The target is a phage tail protein from Pseudomonadota.

Target sequence: MSVDFRKRLLGANDIKVQPIEVPEWGGTWYVRVLSGRDREAFEEALSAEQRMKNFRIRFLILAICDENGAKVFDQSDVDFLGDRNSVVINRVFEQAWTINAFTKEAVDALGEDSPADPSGDSSSASPSA

Starting binder sequence: MDEKEKELEKLSDNPEDDELLEEFRKIGRLLKKHRDYIKKRIEEEGEEISKEEIEQLLENNRWIARIEKIFYEMLKEELEKKKES

Modelled complex:
Amino acid sequence: MSVDFRKRLLGANDIKVQPIEVPEWGGTWYVRVLSGRDREAFEEALSAEQRMKNFRIRFLILAICDENGAKVFDQSDVDFLGDRNSVVINRVFEQAWTINAFTKEAVDALGEDSPADPSGDSSSASPSA
Amino acid sequence: MDEKEKELEKLSDNPEDDELLEEFRKIGRLLKKHRDYIKKRIEEEGEEISKEEIEQLLENNRWIARIEKIFYEMLKEELEKKKES
Repeated sequence: MSVDFRKRLLGANDIKVQPIEVPEWGGTWYVRVLSGRDREAFEEALSAEQRMKNFRIRFLILAICDENGAKVFDQSDVDFLGDRNSVVINRVFEQAWTINAFTKEAVDALGEDSPADPSGDSSSASPSA
Repeated sequence: MDEKEKELEKLSDNPEDDELLEEFRKIGRLLKKHRDYIKKRIEEEGEEISKEEIEQLLENNRWIARIEKIFYEMLKEELEKKKES
């Protein structure tokens, strides 16, 4: 196996960033895989959280990033994000959560299992309605 | 099958609680889907599943389970508080 240590570090242990489309927020945004420290920070934030509605927001503060994986929000943005449209927040959350809960191979395999029938109304991202 | 979900349903007596319970159920469904996927991959061992991938999936599963426990404890406390008022 050739010495691709730098590449292996970047691919295996570094921040995985995925673009997502959020038209309501002006177009393309990015979400990332949480590091081990981020996971611990999320658990701590949840344990201190007094309102159940903020769990998705606490996660998104850690997951939303720029194209390079740098975090865009911090904990002072909880109310700002909490005031956003909940449908949009939930959609962004679901996409960010999926890349954090599964490996890349698992996500690809789940897509191959016919994740949805093509008749969805919001299928502008899925043209086979 | 979820003792936690059954306990929360006993505490929940009004429509407001449906949204809180649904949040808990979403996490539970993710956890179940994740466990089912891991189980399926192990049962299909003829495809030579990566040991590293399985270990990563198991680690993710443990993390999600910790999140579910935190969520359960917070929701249970909130529902118990509403019953006392």

All structures and effects described here come from computation, not from experiment.

## Variant 1: position 37

Mutating the binder's tyrosine 37 to arginine comes out ahead of the starting design in the prediction. Tyr37, in the second helix, touched target Ala106; Arg37 instead lies against target Phe102, whose aromatic ring may suit its long, cationic side chain. Binder Leu31 and His34 also reach target Trp97, though Lys33 and His34 leave Phe102. This variant becomes the reference for comparison.

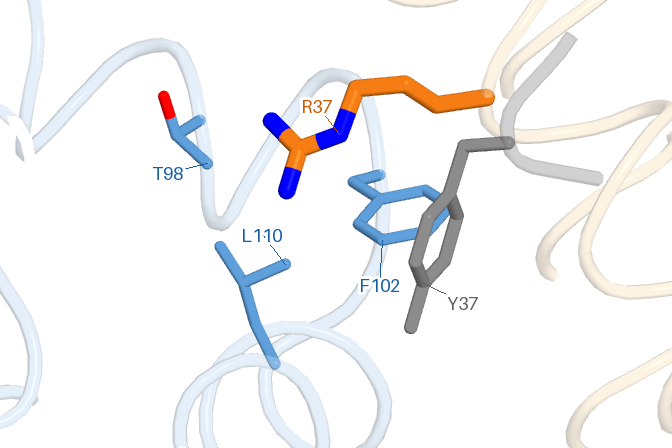
Tyrosine 37 (gray, overlaid on the new pose) to arginine (orange), with target Thr98, Phe102 and Leu110 in blue. These views use one predicted model apiece and draw its polar contacts as dashes; some don't hold up in repeat predictions, and the text doesn't count them.

## Variant 2: positions 24, 30, 74 and 82

Phenylalanine 24 to tyrosine, leucine 30 to phenylalanine, methionine 74 to asparagine and lysine 82 to arginine are together expected to help. Tyr24 gains contact with target Met52, and Phe30 adds target Phe55 to the leucine's aromatic partners, Phe93 and Trp97. In the third helix, Asn74 trades packing along target residues 49–52 for hydrogen bonds to the backbone of Leu46 and Glu49. Arg82 stays off the interface. No mutation can be credited alone, and all four enter the reference.

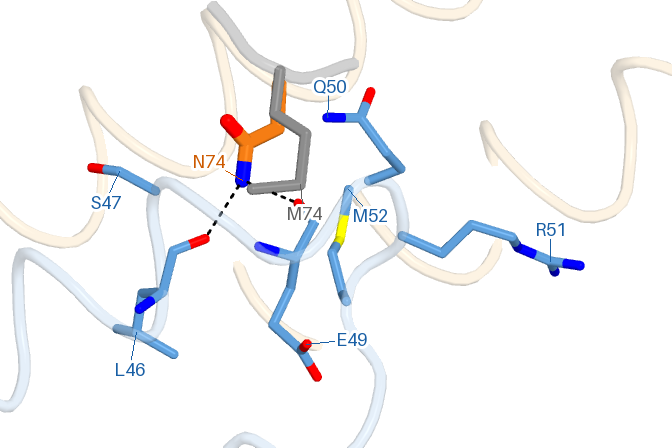
Methionine 74 to asparagine, with target Leu46, Ser47 and Glu49 through Met52.

## Variant 3: positions 30, 56 and 70

With phenylalanine 30 to histidine, glutamine 56 to glutamate and isoleucine 70 to leucine, the prediction falls far behind. The more polar His30 hydrogen-bonds to target Trp97 but loses Phe55 and Phe93. Glu56 forms a salt bridge with target Lys16 yet approaches the like-charged Glu105, and Leu70 loses target Leu46 and Ser47. The binder shifts, and its new polar bonds apparently cannot offset the lost packing. The reference stays.

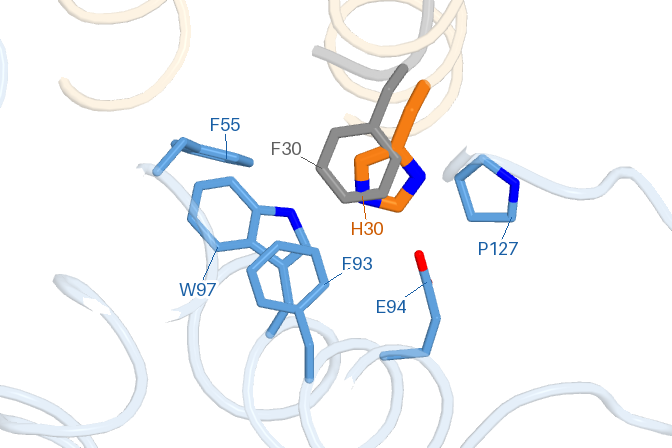
Phenylalanine 30 to histidine, with target Phe55, Phe93 and Trp97.

## Variant 4: positions 19, 23 and 56

Glutamate 19 to aspartate, glutamate 23 to arginine and glutamine 56 to arginine are expected to hurt greatly and are dropped. The binder can no longer be placed reliably. Glu19 had no lasting contact, while Glu23 touched target Met52 and Gln56 touched target Thr103. Charge reversal at 23, near the target's Arg51 and Lys53, is one possible cause.

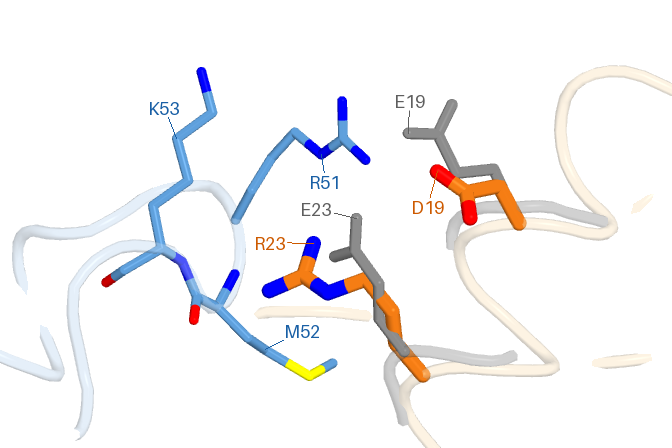
Glutamate 23 to arginine and glutamate 19 to aspartate, overlaid on the earlier pose beside target Arg51, Met52 and Lys53.

## Variant 5: position 64

Isoleucine 64 to threonine comes out behind in the prediction. Ile64 rested against target Trp97, which the threonine only grazes. A smaller, polar side chain probably covers the indole ring less well, so the reference keeps isoleucine.

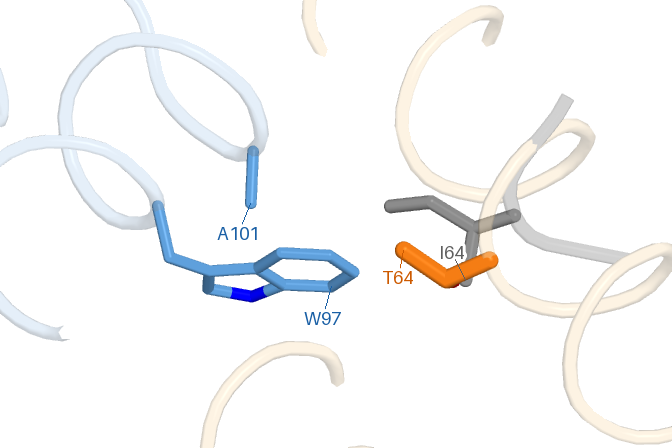
Isoleucine 64 to threonine, with target Trp97 and Ala101.

## Variant 6: position 26

Changing lysine 26 to serine leaves the prediction essentially level. Neither side chain engages the target consistently, which likely explains why losing the charge matters little. Lys26 is retained.

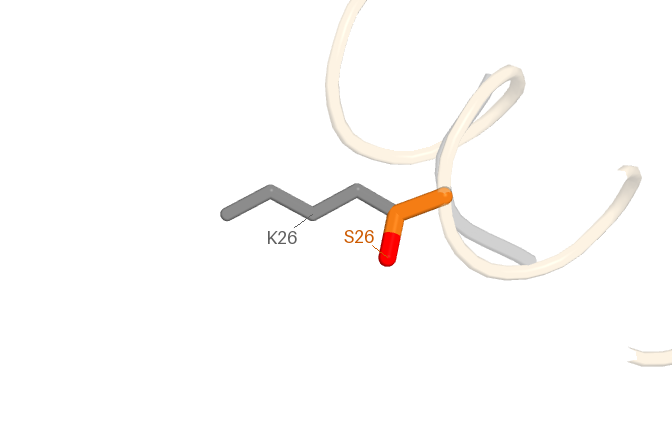
Lysine 26 to serine, with no target residue near enough to draw.

## Variant 7: positions 23, 27 and 30

Glutamate 23 to leucine, isoleucine 27 to alanine and phenylalanine 30 to methionine make little predicted difference. Residue 23 moves from target Met52 to Arg51, Ala27 loses Met52, and Met30 merely brushes target Phe55 and Pro115. Binder Glu78 gains a salt bridge with Arg51, but the contacts do not readily explain how so much lost packing is tolerated. The reference is unchanged.

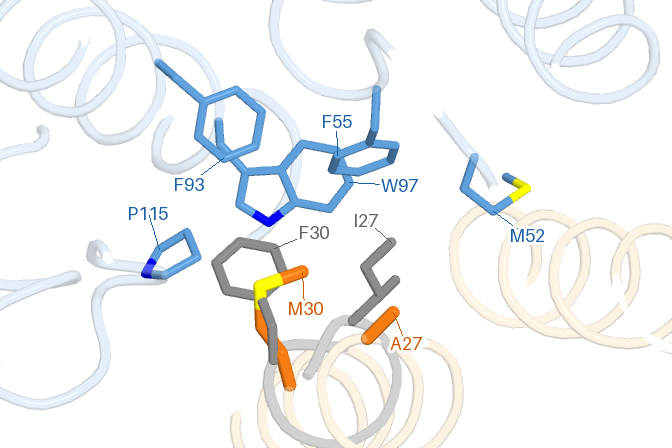
Phenylalanine 30 to methionine and isoleucine 27 to alanine, with target Met52, Phe55, Phe93 and Trp97.

## Variant 8: positions 31, 60 and 63

Leucine 31 to tryptophan, asparagine 60 to lysine and tryptophan 63 to glutamine put the design far behind in the prediction. No dependable arrangement emerges. Leu31 touched target Trp97, and Asn60 hydrogen-bonded to target Arg39 and the backbone of Asn100 and Ala101. Trp63 lay among target Arg39, Phe42, Phe59, Trp97 and Asn100, hydrogen-bonding to Glu43. Glutamine probably cannot fill that space, and lysine may be repelled by Arg39. None is kept.

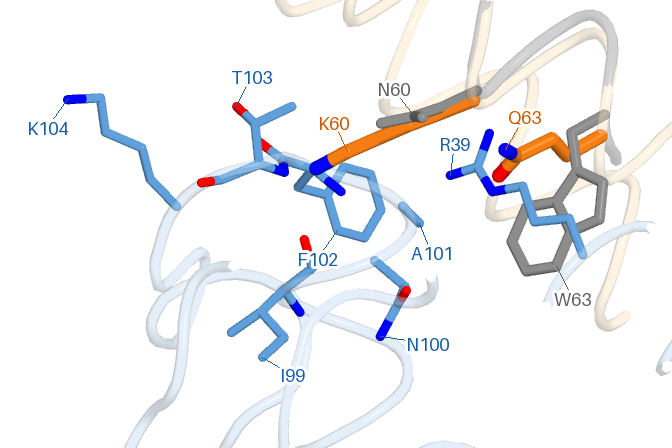
Tryptophan 63 to glutamine and asparagine 60 to lysine, overlaid on the earlier pose with target Arg39, Asn100 and Ala101.

## Variant 9: position 30

On its own, phenylalanine 30 to valine is expected to hurt. Where Phe30 met target Phe55, Phe93 and Trp97, valine only skims Trp97. The binder shifts, and its Ile64 loses Trp97 too. Valine seems too short for this aromatic cluster, so Phe30 stays.

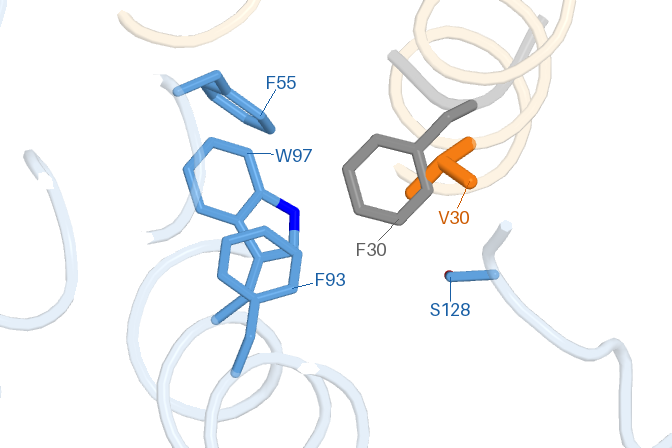
Phenylalanine 30 to valine, with target Phe55, Phe93 and Trp97.

## Variant 10: positions 38, 67 and 74

The prediction drops far behind for isoleucine 38 to valine, isoleucine 67 to lysine and asparagine 74 to arginine. The binder's placement becomes uncertain. Ile38 had covered target Ala101 and Phe102, Asn74 had bonded to the target backbone, and Ile67 sat against target Phe42, Leu46 and Trp97. A charge in that hydrophobic patch is a plausible cause, though untested alone. The reference stands.

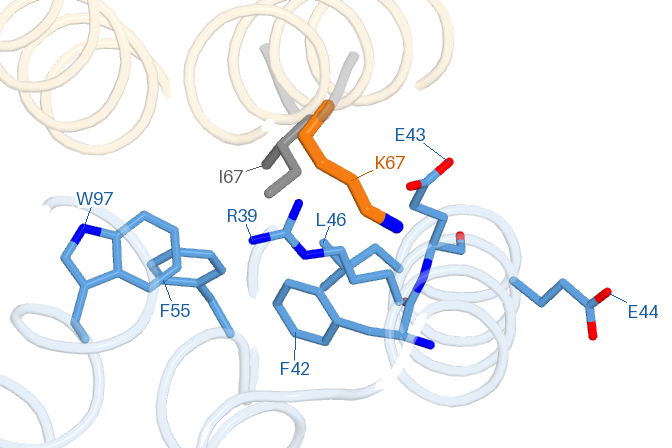
Isoleucine 67 to lysine, overlaid on the earlier pose with target Phe42, Leu46 and Trp97.

## Variant 11: position 49

Isoleucine 49 to leucine is expected neither to help nor to hurt. This conservative swap lies in a binder loop, where neither residue holds a target contact. It is not carried forward.

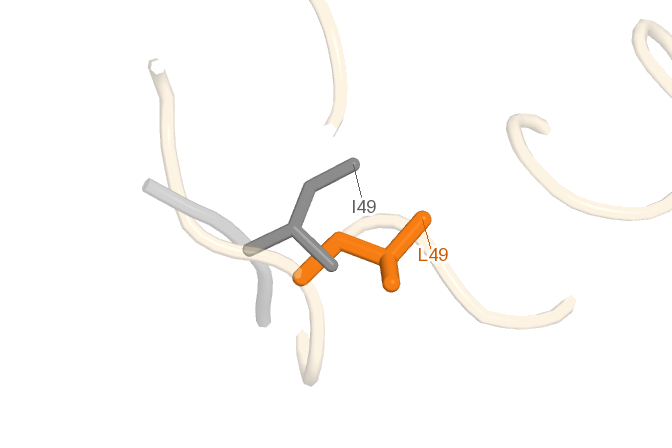
Isoleucine 49 to leucine, with no target residue within drawing range.

## Variant 12: positions 23, 38 and 60

Glutamate 23 to tryptophan, isoleucine 38 to valine and asparagine 60 to leucine come out far behind in the prediction and are discarded. The modelled complex is too uncertain to assign contacts. Leucine's side chain cannot reproduce Asn60's hydrogen bonds, but added bulk beside target Met52 or a shorter residue against target Phe102 could also contribute.

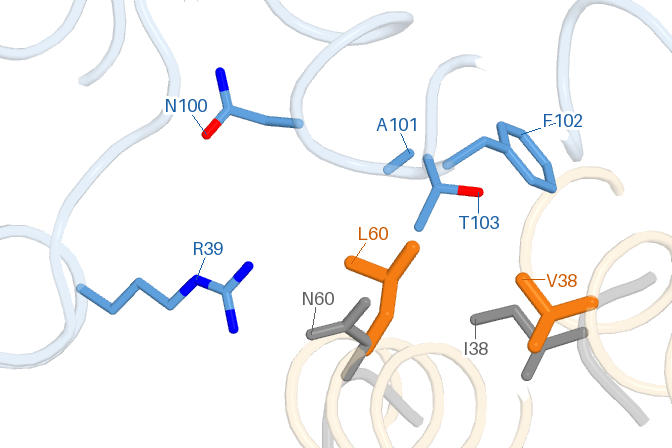
Asparagine 60 to leucine and isoleucine 38 to valine, with target Arg39, Asn100, Ala101 and Phe102.

## Variant 13: positions 34, 38 and 40

Together, histidine 34 to aspartate, isoleucine 38 to arginine and lysine 40 to methionine are expected to hurt. His34 hydrogen-bonded to target Trp97 and leaned on Phe102; Asp34 hardly reaches either. Arg38 preserves contact with target Ala101 and Phe102, and position 40 remains uninvolved. A short acid may suit these aromatic rings poorly. The reference holds.

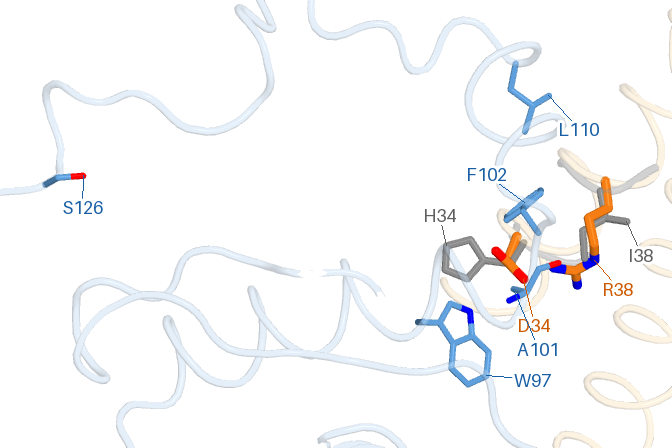
Histidine 34 to aspartate and isoleucine 38 to arginine, with target Trp97, Ala101 and Phe102.

## Variant 14: positions 20, 30, 60 and 81

Leucine 20 to isoleucine, phenylalanine 30 to methionine, asparagine 60 to methionine and lysine 81 to tyrosine trail far behind in the prediction. Ile20 loses a faint contact, Tyr81 loses a hydrogen bond to target Gln50, and Met30 keeps its aromatic partners. Met60 touches target Asn100 but forfeits the asparagine's hydrogen bonds. Since methionine at 30 was tolerated in variant 7, position 60 is a likelier cause. Nothing is adopted.

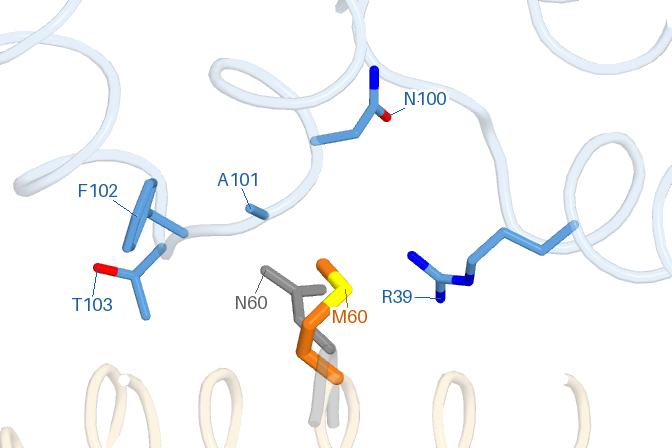
Asparagine 60 to methionine, with target Arg39, Asn100 and Ala101.

## Variant 15: positions 63, 67 and 71

A large setback is predicted for tryptophan 63 to aspartate, isoleucine 67 to leucine and phenylalanine 71 to methionine. The binder finds no reliable position. The original residues covered a hydrophobic stretch including target Phe42, Leu46, Phe55 and Trp97. Aspartate probably costs most, removing the large ring and putting negative charge near target Glu43. The reference remains.

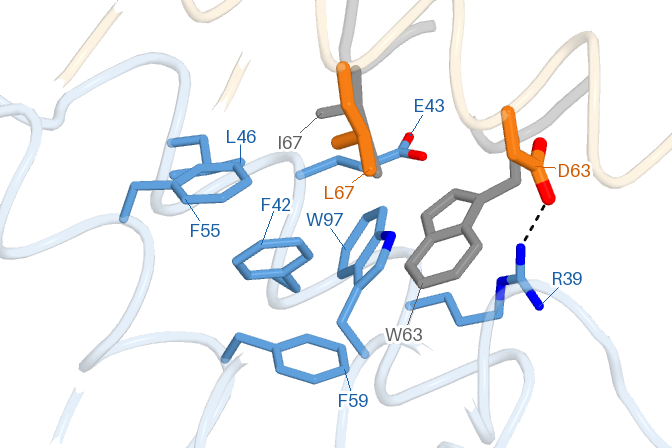
Tryptophan 63 to aspartate and isoleucine 67 to leucine, with target Phe42, Glu43, Leu46 and Trp97.

## Variant 16: positions 20, 34 and 71

Leucine 20 to glutamate, histidine 34 to isoleucine and phenylalanine 71 to leucine come out ahead in the prediction. Glu20 replaces a glancing contact with a hydrogen bond to the backbone of target Met52. Ile34 gives up histidine's hydrogen bond but fits against target Trp97 and Phe102, plausibly a good nonpolar match. Leu71 retains target Leu46, Met52 and Phe55, and binder Glu23 gains a salt bridge with target Arg56. The mutations enter the reference together, their separate contributions unresolved.

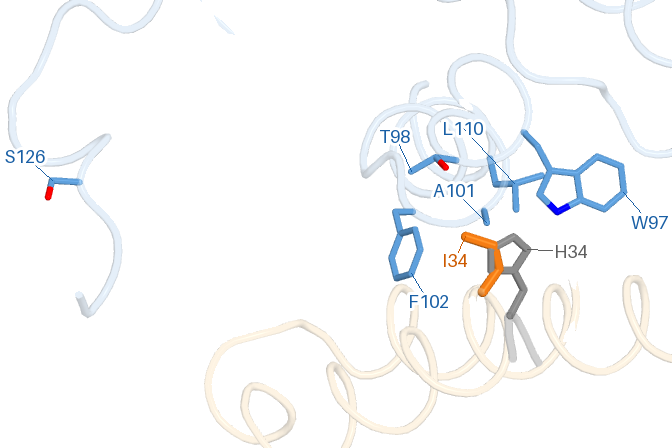
Histidine 34 to isoleucine, with target Trp97, Ala101 and Phe102.

## Final design

Variant 16 is the best overall, far ahead of the start in the prediction, with a confidently modelled interface. It combines the mutations of variants 1, 2 and 16.

Final sequence: MDEKEKELEKLSDNPEDDEELEEYRKIGRFLKKIRDRIKKRIEEEGEEISKEEIEQLLENNRWIARIEKILYENLKEELEKRKES

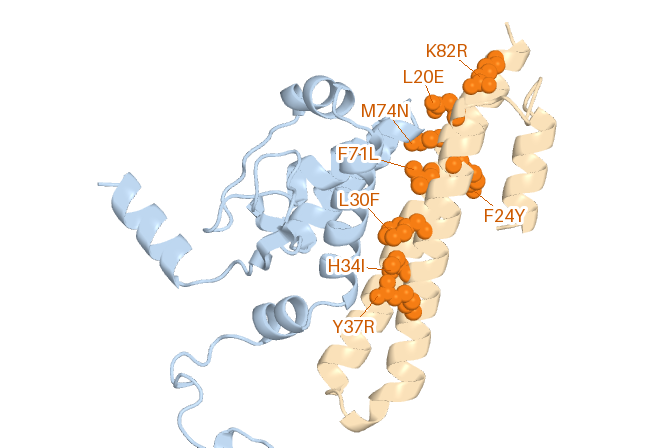
The final complex, with the target pale blue, the binder pale orange and the changed side chains as orange spheres.

## What the predictions favor

The predictions favor hydrophobic coverage of the target's Trp97 and its neighbors by binder Phe30, Leu31, Ile34, Trp63, Ile64 and Ile67. Single mutations support a large side chain at 30 and a nonpolar one at 64. Binder Tyr24, Ile27, Leu71 and Leu75 gather around target Met52, while Arg37 and Ile38 meet target Phe102.

The favored polar contacts are binder Asn60 with target Arg39 and the Ala101 backbone, Asn74 and Glu20 with the target backbone, Glu23 with target Arg56, and Trp63 and Arg66 with target Glu43.

Valine at 30 and threonine at 64 are expected to hurt. Replacing Asn60 or Trp63, or placing charge at 34 or 67, also looks best avoided, although that evidence comes only from combined mutations.